Shaping a minibinder against the CcdB toxin

A tyrosine on a beta strand stands out on this face of toxin CcdB from Desulfuromonadia, its broad ring set among aliphatic side chains, threonines and a scattering of acidic residues. The binder designed against it was a helical miniprotein of 86 residues.

The target sequence: MAQFDVYENADPESRTVIPFLLDVQHDLHQKLATRTVIPLVPIFSTDMEIKKLCPRFKVMGQDVAMSTPEMAGYPVCDLGIKVMSLTEDRTEILGAIDFLLSGF

The starting binder: GGDDDDDDELERLEAERQYAIHRFNFERQKAVAERFGISPEMLEVLEEQERVLEELKKASSGYEPLIAKLARLTFRLRVLIHRAKQ

Every structure and binding effect described here was computed, and none was measured. A script chose the substitutions, and each variant was compared with the parent sequence, meaning the best design up to that point.

The first substitution was N25A, in helix 1 of the binder. The starting design could not be placed reliably on the target, so Asn25 had no contacts to describe. N25A was predicted to strengthen binding, and the variant became the parent sequence. The binder now took up a defined position, with Ala25 grazing the target's loop of Pro69, Glu70 and Met71. A small, helix-favoring side chain probably let the helix lie close to that loop.

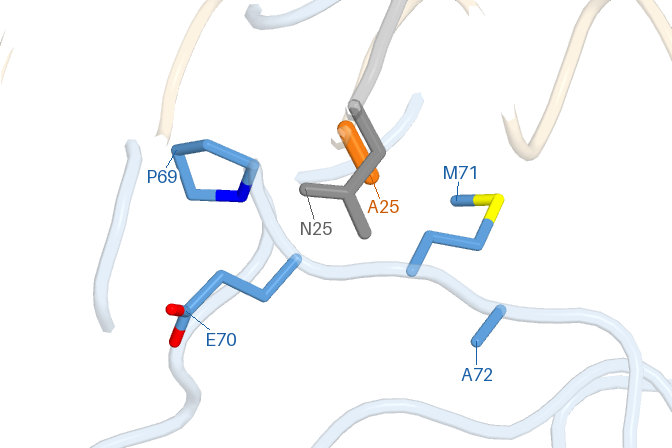
N25A beside target Pro69, Glu70, Met71 and Ala72, with the old side chain in gray, the new one in orange and target residues in blue. Dashes in these pictures mark polar contacts in a single prediction; the description keeps to bonds found in a majority of the models.

F75W changed a helix 3 phenylalanine that rested in a hydrophobic patch formed by target Ile18, Leu21, Pro39 and Tyr74. It was predicted to make the design bind far worse, and was dropped. No reliable complex remained to inspect, but the larger indole ring may simply not have fitted.

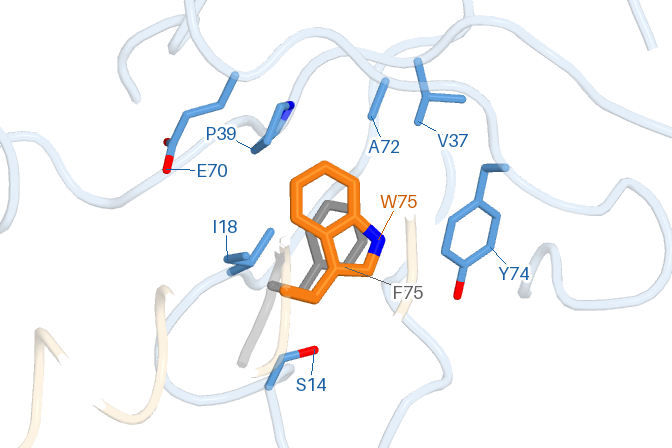
F75W with target Ile18, Pro39 and Tyr74.

The next variant combined R17M, A71Q, R78F and K85R. In the parent, binder Arg17 hydrogen-bonded to target Thr36, Ala71 lay against target Tyr74, and Lys85 formed a salt bridge with target Asp47. Binder Arg78 stretched across the target's Val17, Ile18 and Val41, with a hydrogen bond to its Ser67 and a salt bridge to its Glu70. Relative to the parent sequence, the set left the computed association about the same, and it was not kept.

Met17 only brushed target Thr36, Gln71 extended its contacts to target Ala72 and Gly73, and Arg85 preserved the salt bridge. Phe78 kept the arginine's packing without its polar bonds. Elsewhere, binder Gln29 let go of target Glu70, and binder Arg72 lost a salt bridge to target Asp78. Added packing may have offset the polar losses.

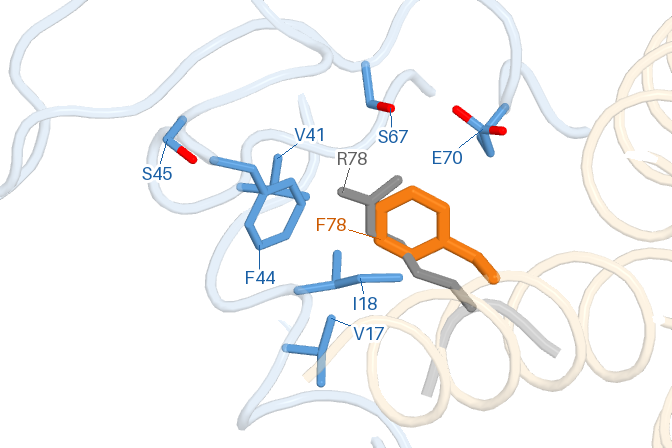
R78F among target Val17, Ile18, Val41, Ser67 and Glu70.

V79A shortened a helix 3 valine that sat against target Ser14 and Val17. This variant's predicted engagement with the target weakened, so the valine stayed. Alanine scarcely reached target Val17, while binder Ile67 parted from target Thr34 and the binder's Arg72 salt bridge disappeared. A lone methyl group was probably too short to fill the space.

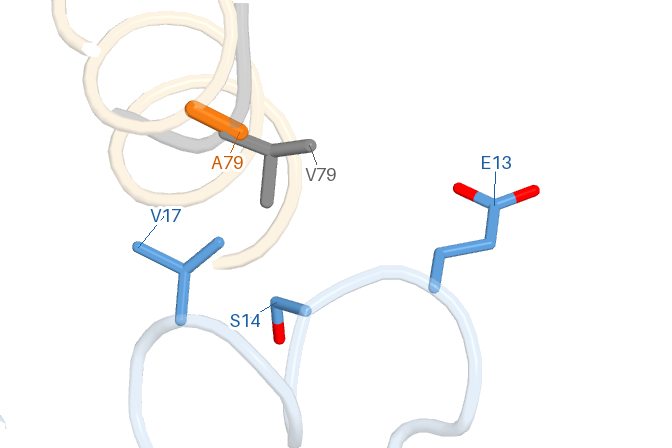
V79A next to target Glu13, Ser14 and Val17.

R17M then appeared alone, replacing the helix 1 arginine that hydrogen-bonded to target Thr36. It was predicted to leave binding much as it was, and was not carried forward. The methionine found no consistent partner, and binder Gln29 no longer leaned on target Glu70. The arginine's hydrogen bond apparently contributed little.

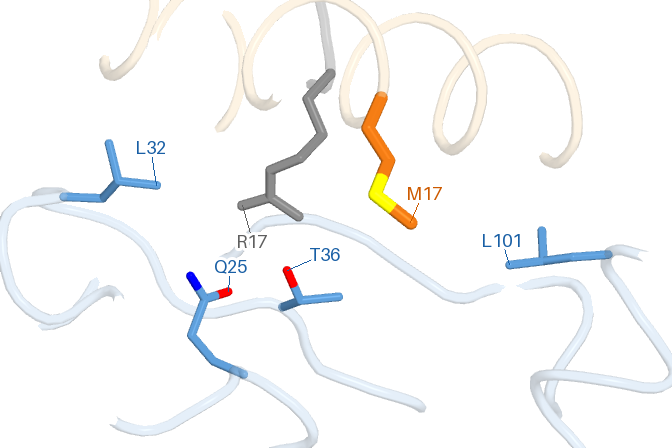
R17M near target Gln25, Leu32 and Thr36.

E14S, Q18M, F24R and F75I came together. On helix 1, Glu14 had skimmed target Leu32 and Thr34, Gln18 had skimmed target Thr34 and Gly73, and Phe24 had rested on target Leu100. Binder Phe75 occupied its hydrophobic patch. The combination was predicted to make the design bind worse, and the parent was retained.

Ser14 settled against target Leu32, Met18 lightly touched target Gln25, Thr36 and Gly73, and Arg24 stayed on target Leu100. Ile75 held target Ile18 and Tyr74 but no longer reached target Leu21 or Pro39. Poorer filling of that patch was a plausible cause, though the other substitutions could have contributed.

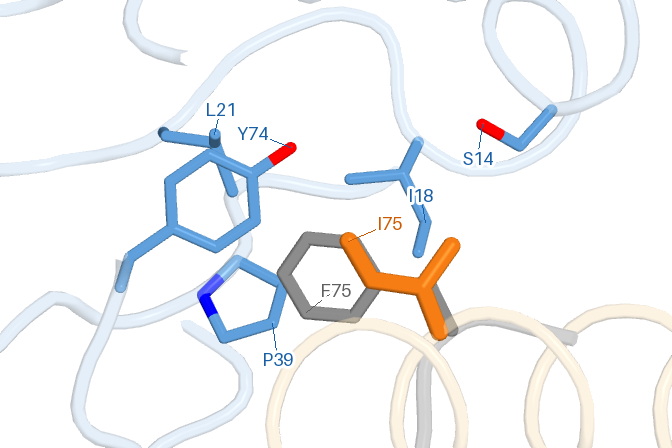
F75I with target Ile18, Leu21, Pro39 and Tyr74.

F75V put a still smaller side chain in place of the ring that spanned target Ile18, Leu21, Pro39 and Tyr74. Relative to the parent sequence, it greatly weakened the predicted association and was discarded. The binder could no longer be positioned with confidence. Valine probably left the patch underfilled, and its beta-branched shape is also a poor match for a helix.

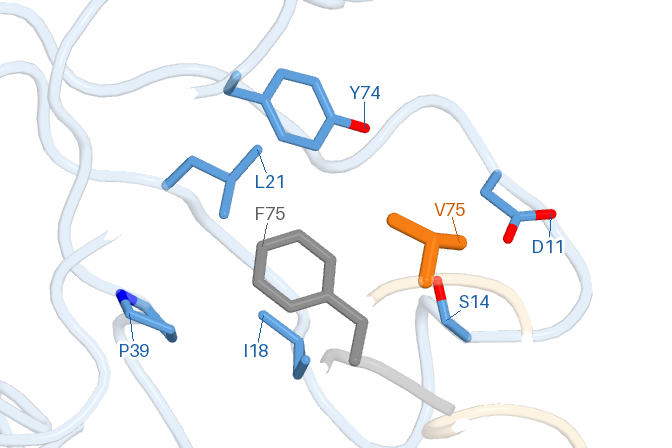
F75V facing target Ile18, Leu21, Pro39 and Tyr74.

R78E reversed the charge of the helix 3 arginine that paired with target Glu70 and covered target Val17, Ile18 and Val41. The variant's modelled engagement fell sharply, and it was set aside. No dependable structure of the complex emerged. The likely problem was repulsion from target Glu70, since an uncharged phenylalanine had been tolerated here, albeit alongside other substitutions.

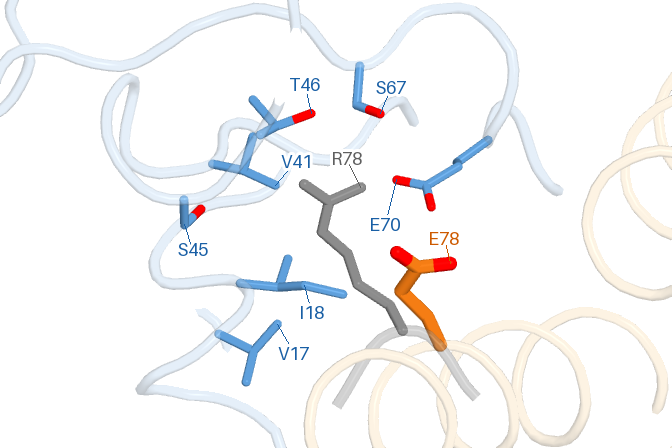
R78E among target Val17, Ile18, Val41 and Glu70.

R28Y replaced a helix 1 arginine that leaned on target Pro69. It was predicted to strengthen binding greatly, and this variant became the parent sequence. Tyr28 lay against both Pro69 and Glu70 of the target. Binder Gln18 also gained a hydrogen bond to the backbone of target Gly73, while binder Arg72 lost its salt bridge. Aromatic rings stack well on proline, so the tyrosine probably offered this loop a firmer surface than a flexible arginine had.

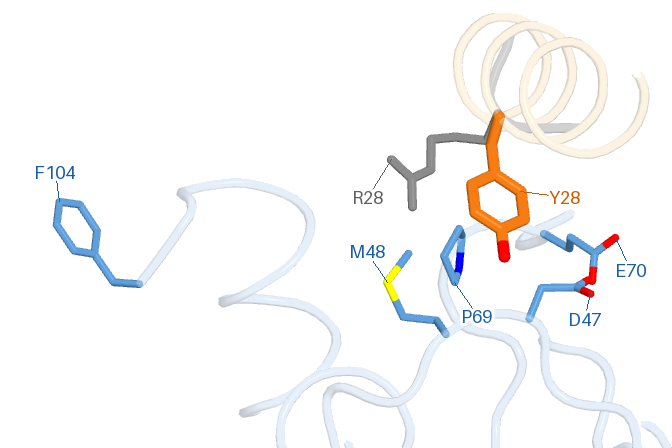
R28Y beside target Pro69 and Glu70.

Q18N, F24R, I67V and R78H followed as a group. Binder Gln18 had hydrogen-bonded to target Thr36 and Gly73, Phe24 had touched target Pro69 and Leu100, and Ile67, on helix 3, had touched target Thr34 and Gly73. Binder Arg78 had its earlier contacts, plus a hydrogen bond to the backbone of target Ser45. Together the substitutions were predicted to make the design bind better, and all four entered the parent sequence.

Asn18 now hydrogen-bonded to target Thr34, Arg24 retained target Leu100, and Val67 kept the isoleucine's partners. His78 covered less ground than arginine, touching target Ile18 and hydrogen-bonding to target Glu70. Shorter side chains may have fitted more easily, but the contacts did not explain the gain, and no single substitution could be credited.

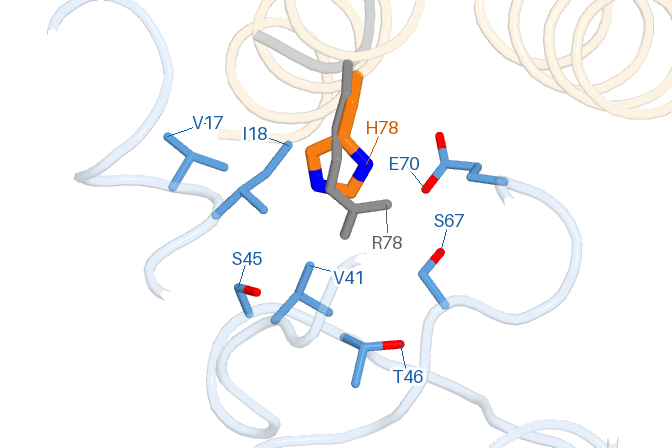
R78H with target Val17, Ile18, Val41 and Glu70.

H82R changed a histidine near the end of helix 3 that rested on target Val17. Relative to the parent sequence, it made little difference to the computed association and was not adopted. Arg82 touched target Ser45 as well as Val17, and binder Glu14 gained hydrogen bonds to target Ala33 and Thr34. Such polar contacts may barely repay the cost of displacing water.

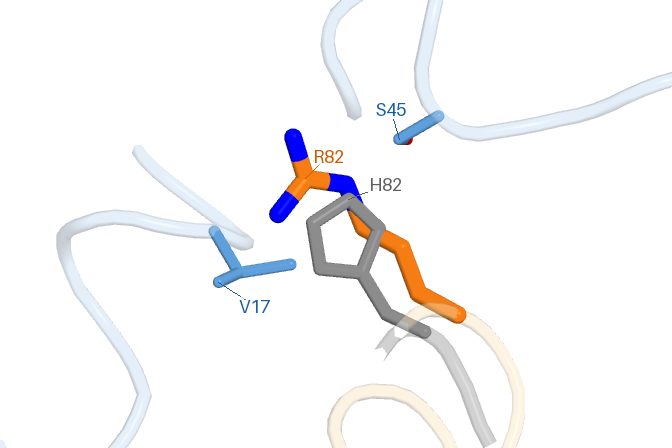
H82R next to target Val17 and Ser45.

R17M returned on the updated parent, where binder Arg17 still hydrogen-bonded to target Thr36. The variant's predicted engagement held steady, and arginine was retained. Met17 just reached target Gln25, binder Glu14 gained hydrogen bonds to target Ala33 and Thr34, and binder Gln29 eased away from target Glu70. Again the arginine looked dispensable.

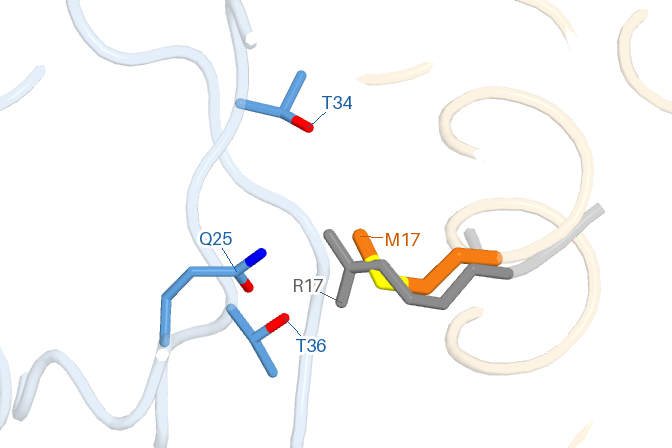
R17M near target Gln25, Thr34 and Thr36.

Another variant carried E14D, A25L, A68P and F75H. Beforehand, Glu14 touched target Leu32, Ala25 touched target Glu70, Ala68 touched target Pro75, and Phe75 sat against target Ile18, Leu21 and Tyr74. The set was predicted to weaken binding severely and was dropped. With no trustworthy complex, the cause stayed open. Proline could have disrupted helix 3, leucine could have crowded the target's loop, and histidine could have been too polar for the hydrophobic patch.

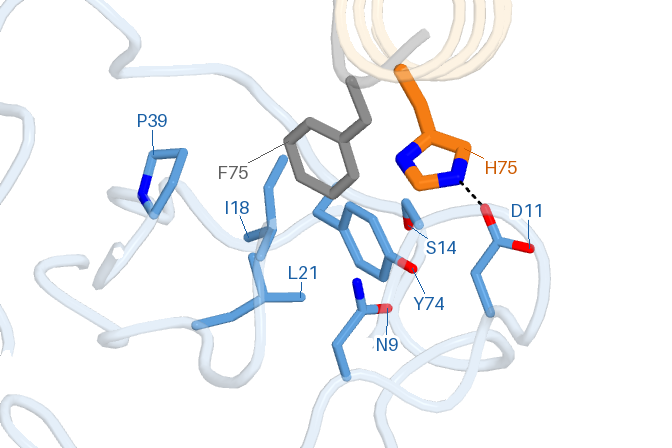
F75H with target Ile18, Leu21, Pro39 and Tyr74.

A68W enlarged the helix 3 alanine that lay against target Pro75. The design was expected to bind about as well as before, so the parent stood. Trp68 reached target Asp78 as well as Pro75. Binder Glu14 bonded to the backbone of target Ala33 and binder Lys85 met target Asp47, but binder Val67 left target Thr34. The position seemed to have room for bulk without rewarding it.

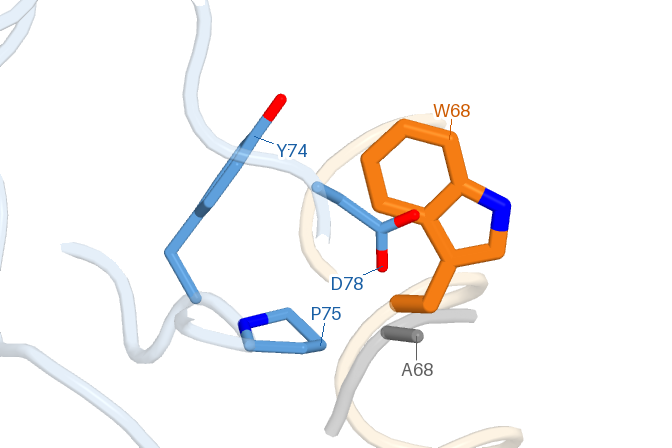
A68W beside target Tyr74, Pro75 and Asp78.

I21D, Q29L, A71F and H82Q spanned both contacting helices. Binder Ile21 had rested on target Met71 and Ala72, Gln29 had hydrogen-bonded to target Glu70, Ala71 had touched target Tyr74, and His82 had touched target Val17. Relative to the parent sequence, the predicted association was essentially unaltered, and the set was not kept.

Phe71 spread over target Val37, Ala72, Gly73 and Tyr74, while Gln82 stayed on target Val17. Asp21 lost target Met71, and Leu29 touched target Glu70 without a hydrogen bond. Elsewhere, binder Asn18 and Arg24 gained bonds to the target's backbone, while binder His22, Val67 and Ala68 lost some packing. Gains and losses may have cancelled.

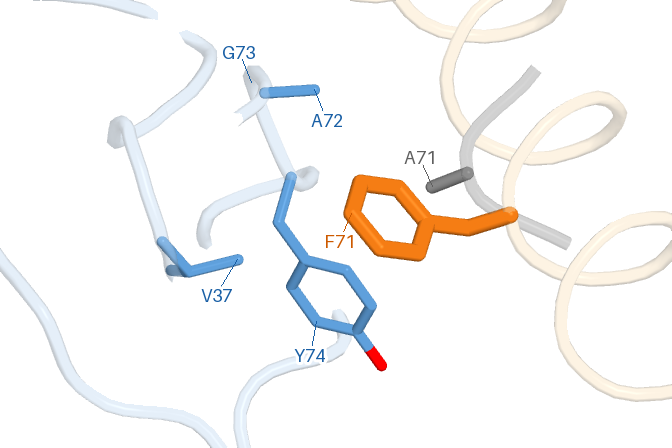
A71F with target Val37, Ala72, Gly73 and Tyr74.

V79M lengthened the binder side chain that met target Ser14 and Val17. The variant's modelled engagement remained about level, and valine stayed. Met79 kept those partners and added target Glu13. Binder Leu10 and His78 picked up target Leu32 and Val41, respectively, while binder Gln29 lost packing against target Glu70. Taken with the alanine result, this suggested that valine was already large enough.

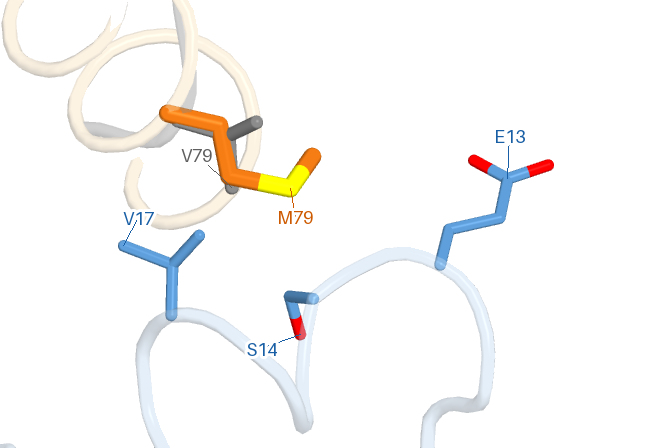
V79M next to target Glu13, Ser14 and Val17.

The best design overall carried Q18N, F24R, N25A, R28Y, I67V and R78H. It had a confidently modelled interface and was predicted to bind far better than the starting binder.

Its sequence: GGDDDDDDELERLEAERNYAIHRRAFEYQKAVAERFGISPEMLEVLEEQERVLEELKKASSGYEPLVAKLARLTFRLHVLIHRAKQ

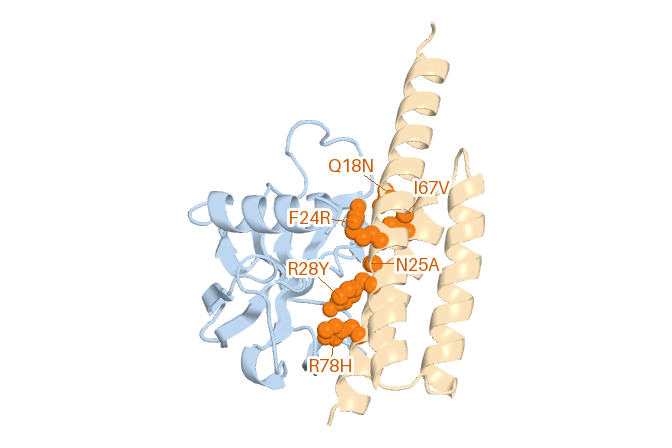
The whole final complex, with the target in pale blue, the binder in pale orange and side chains that differ from the start as orange spheres.

Against this target, the predictions favored a binder that covered the hydrophobic patch with helix 3 and lay close to the proline-glutamate loop with helix 1. On helix 3, that meant phenylalanine at position 75, against target Ile18, Leu21 and Tyr74, and at least a valine's bulk at 79, against target Val17. Histidine or arginine at binder position 78 supplied a polar partner for target Glu70, though that bond did not appear essential. On helix 1, the predictions favored a small alanine at 25 and a tyrosine at 28, over target Pro69 and Glu70.

Binder positions 17 and 82 tolerated the replacements tried, and 68 accepted a large ring, all without predicted benefit. The changes to avoid in the binder were a larger or smaller side chain at 75, a negative charge at 78 and trimming 79 to alanine. A polar residue at 75 or a proline within helix 3 also looked risky, although those were only seen in combination.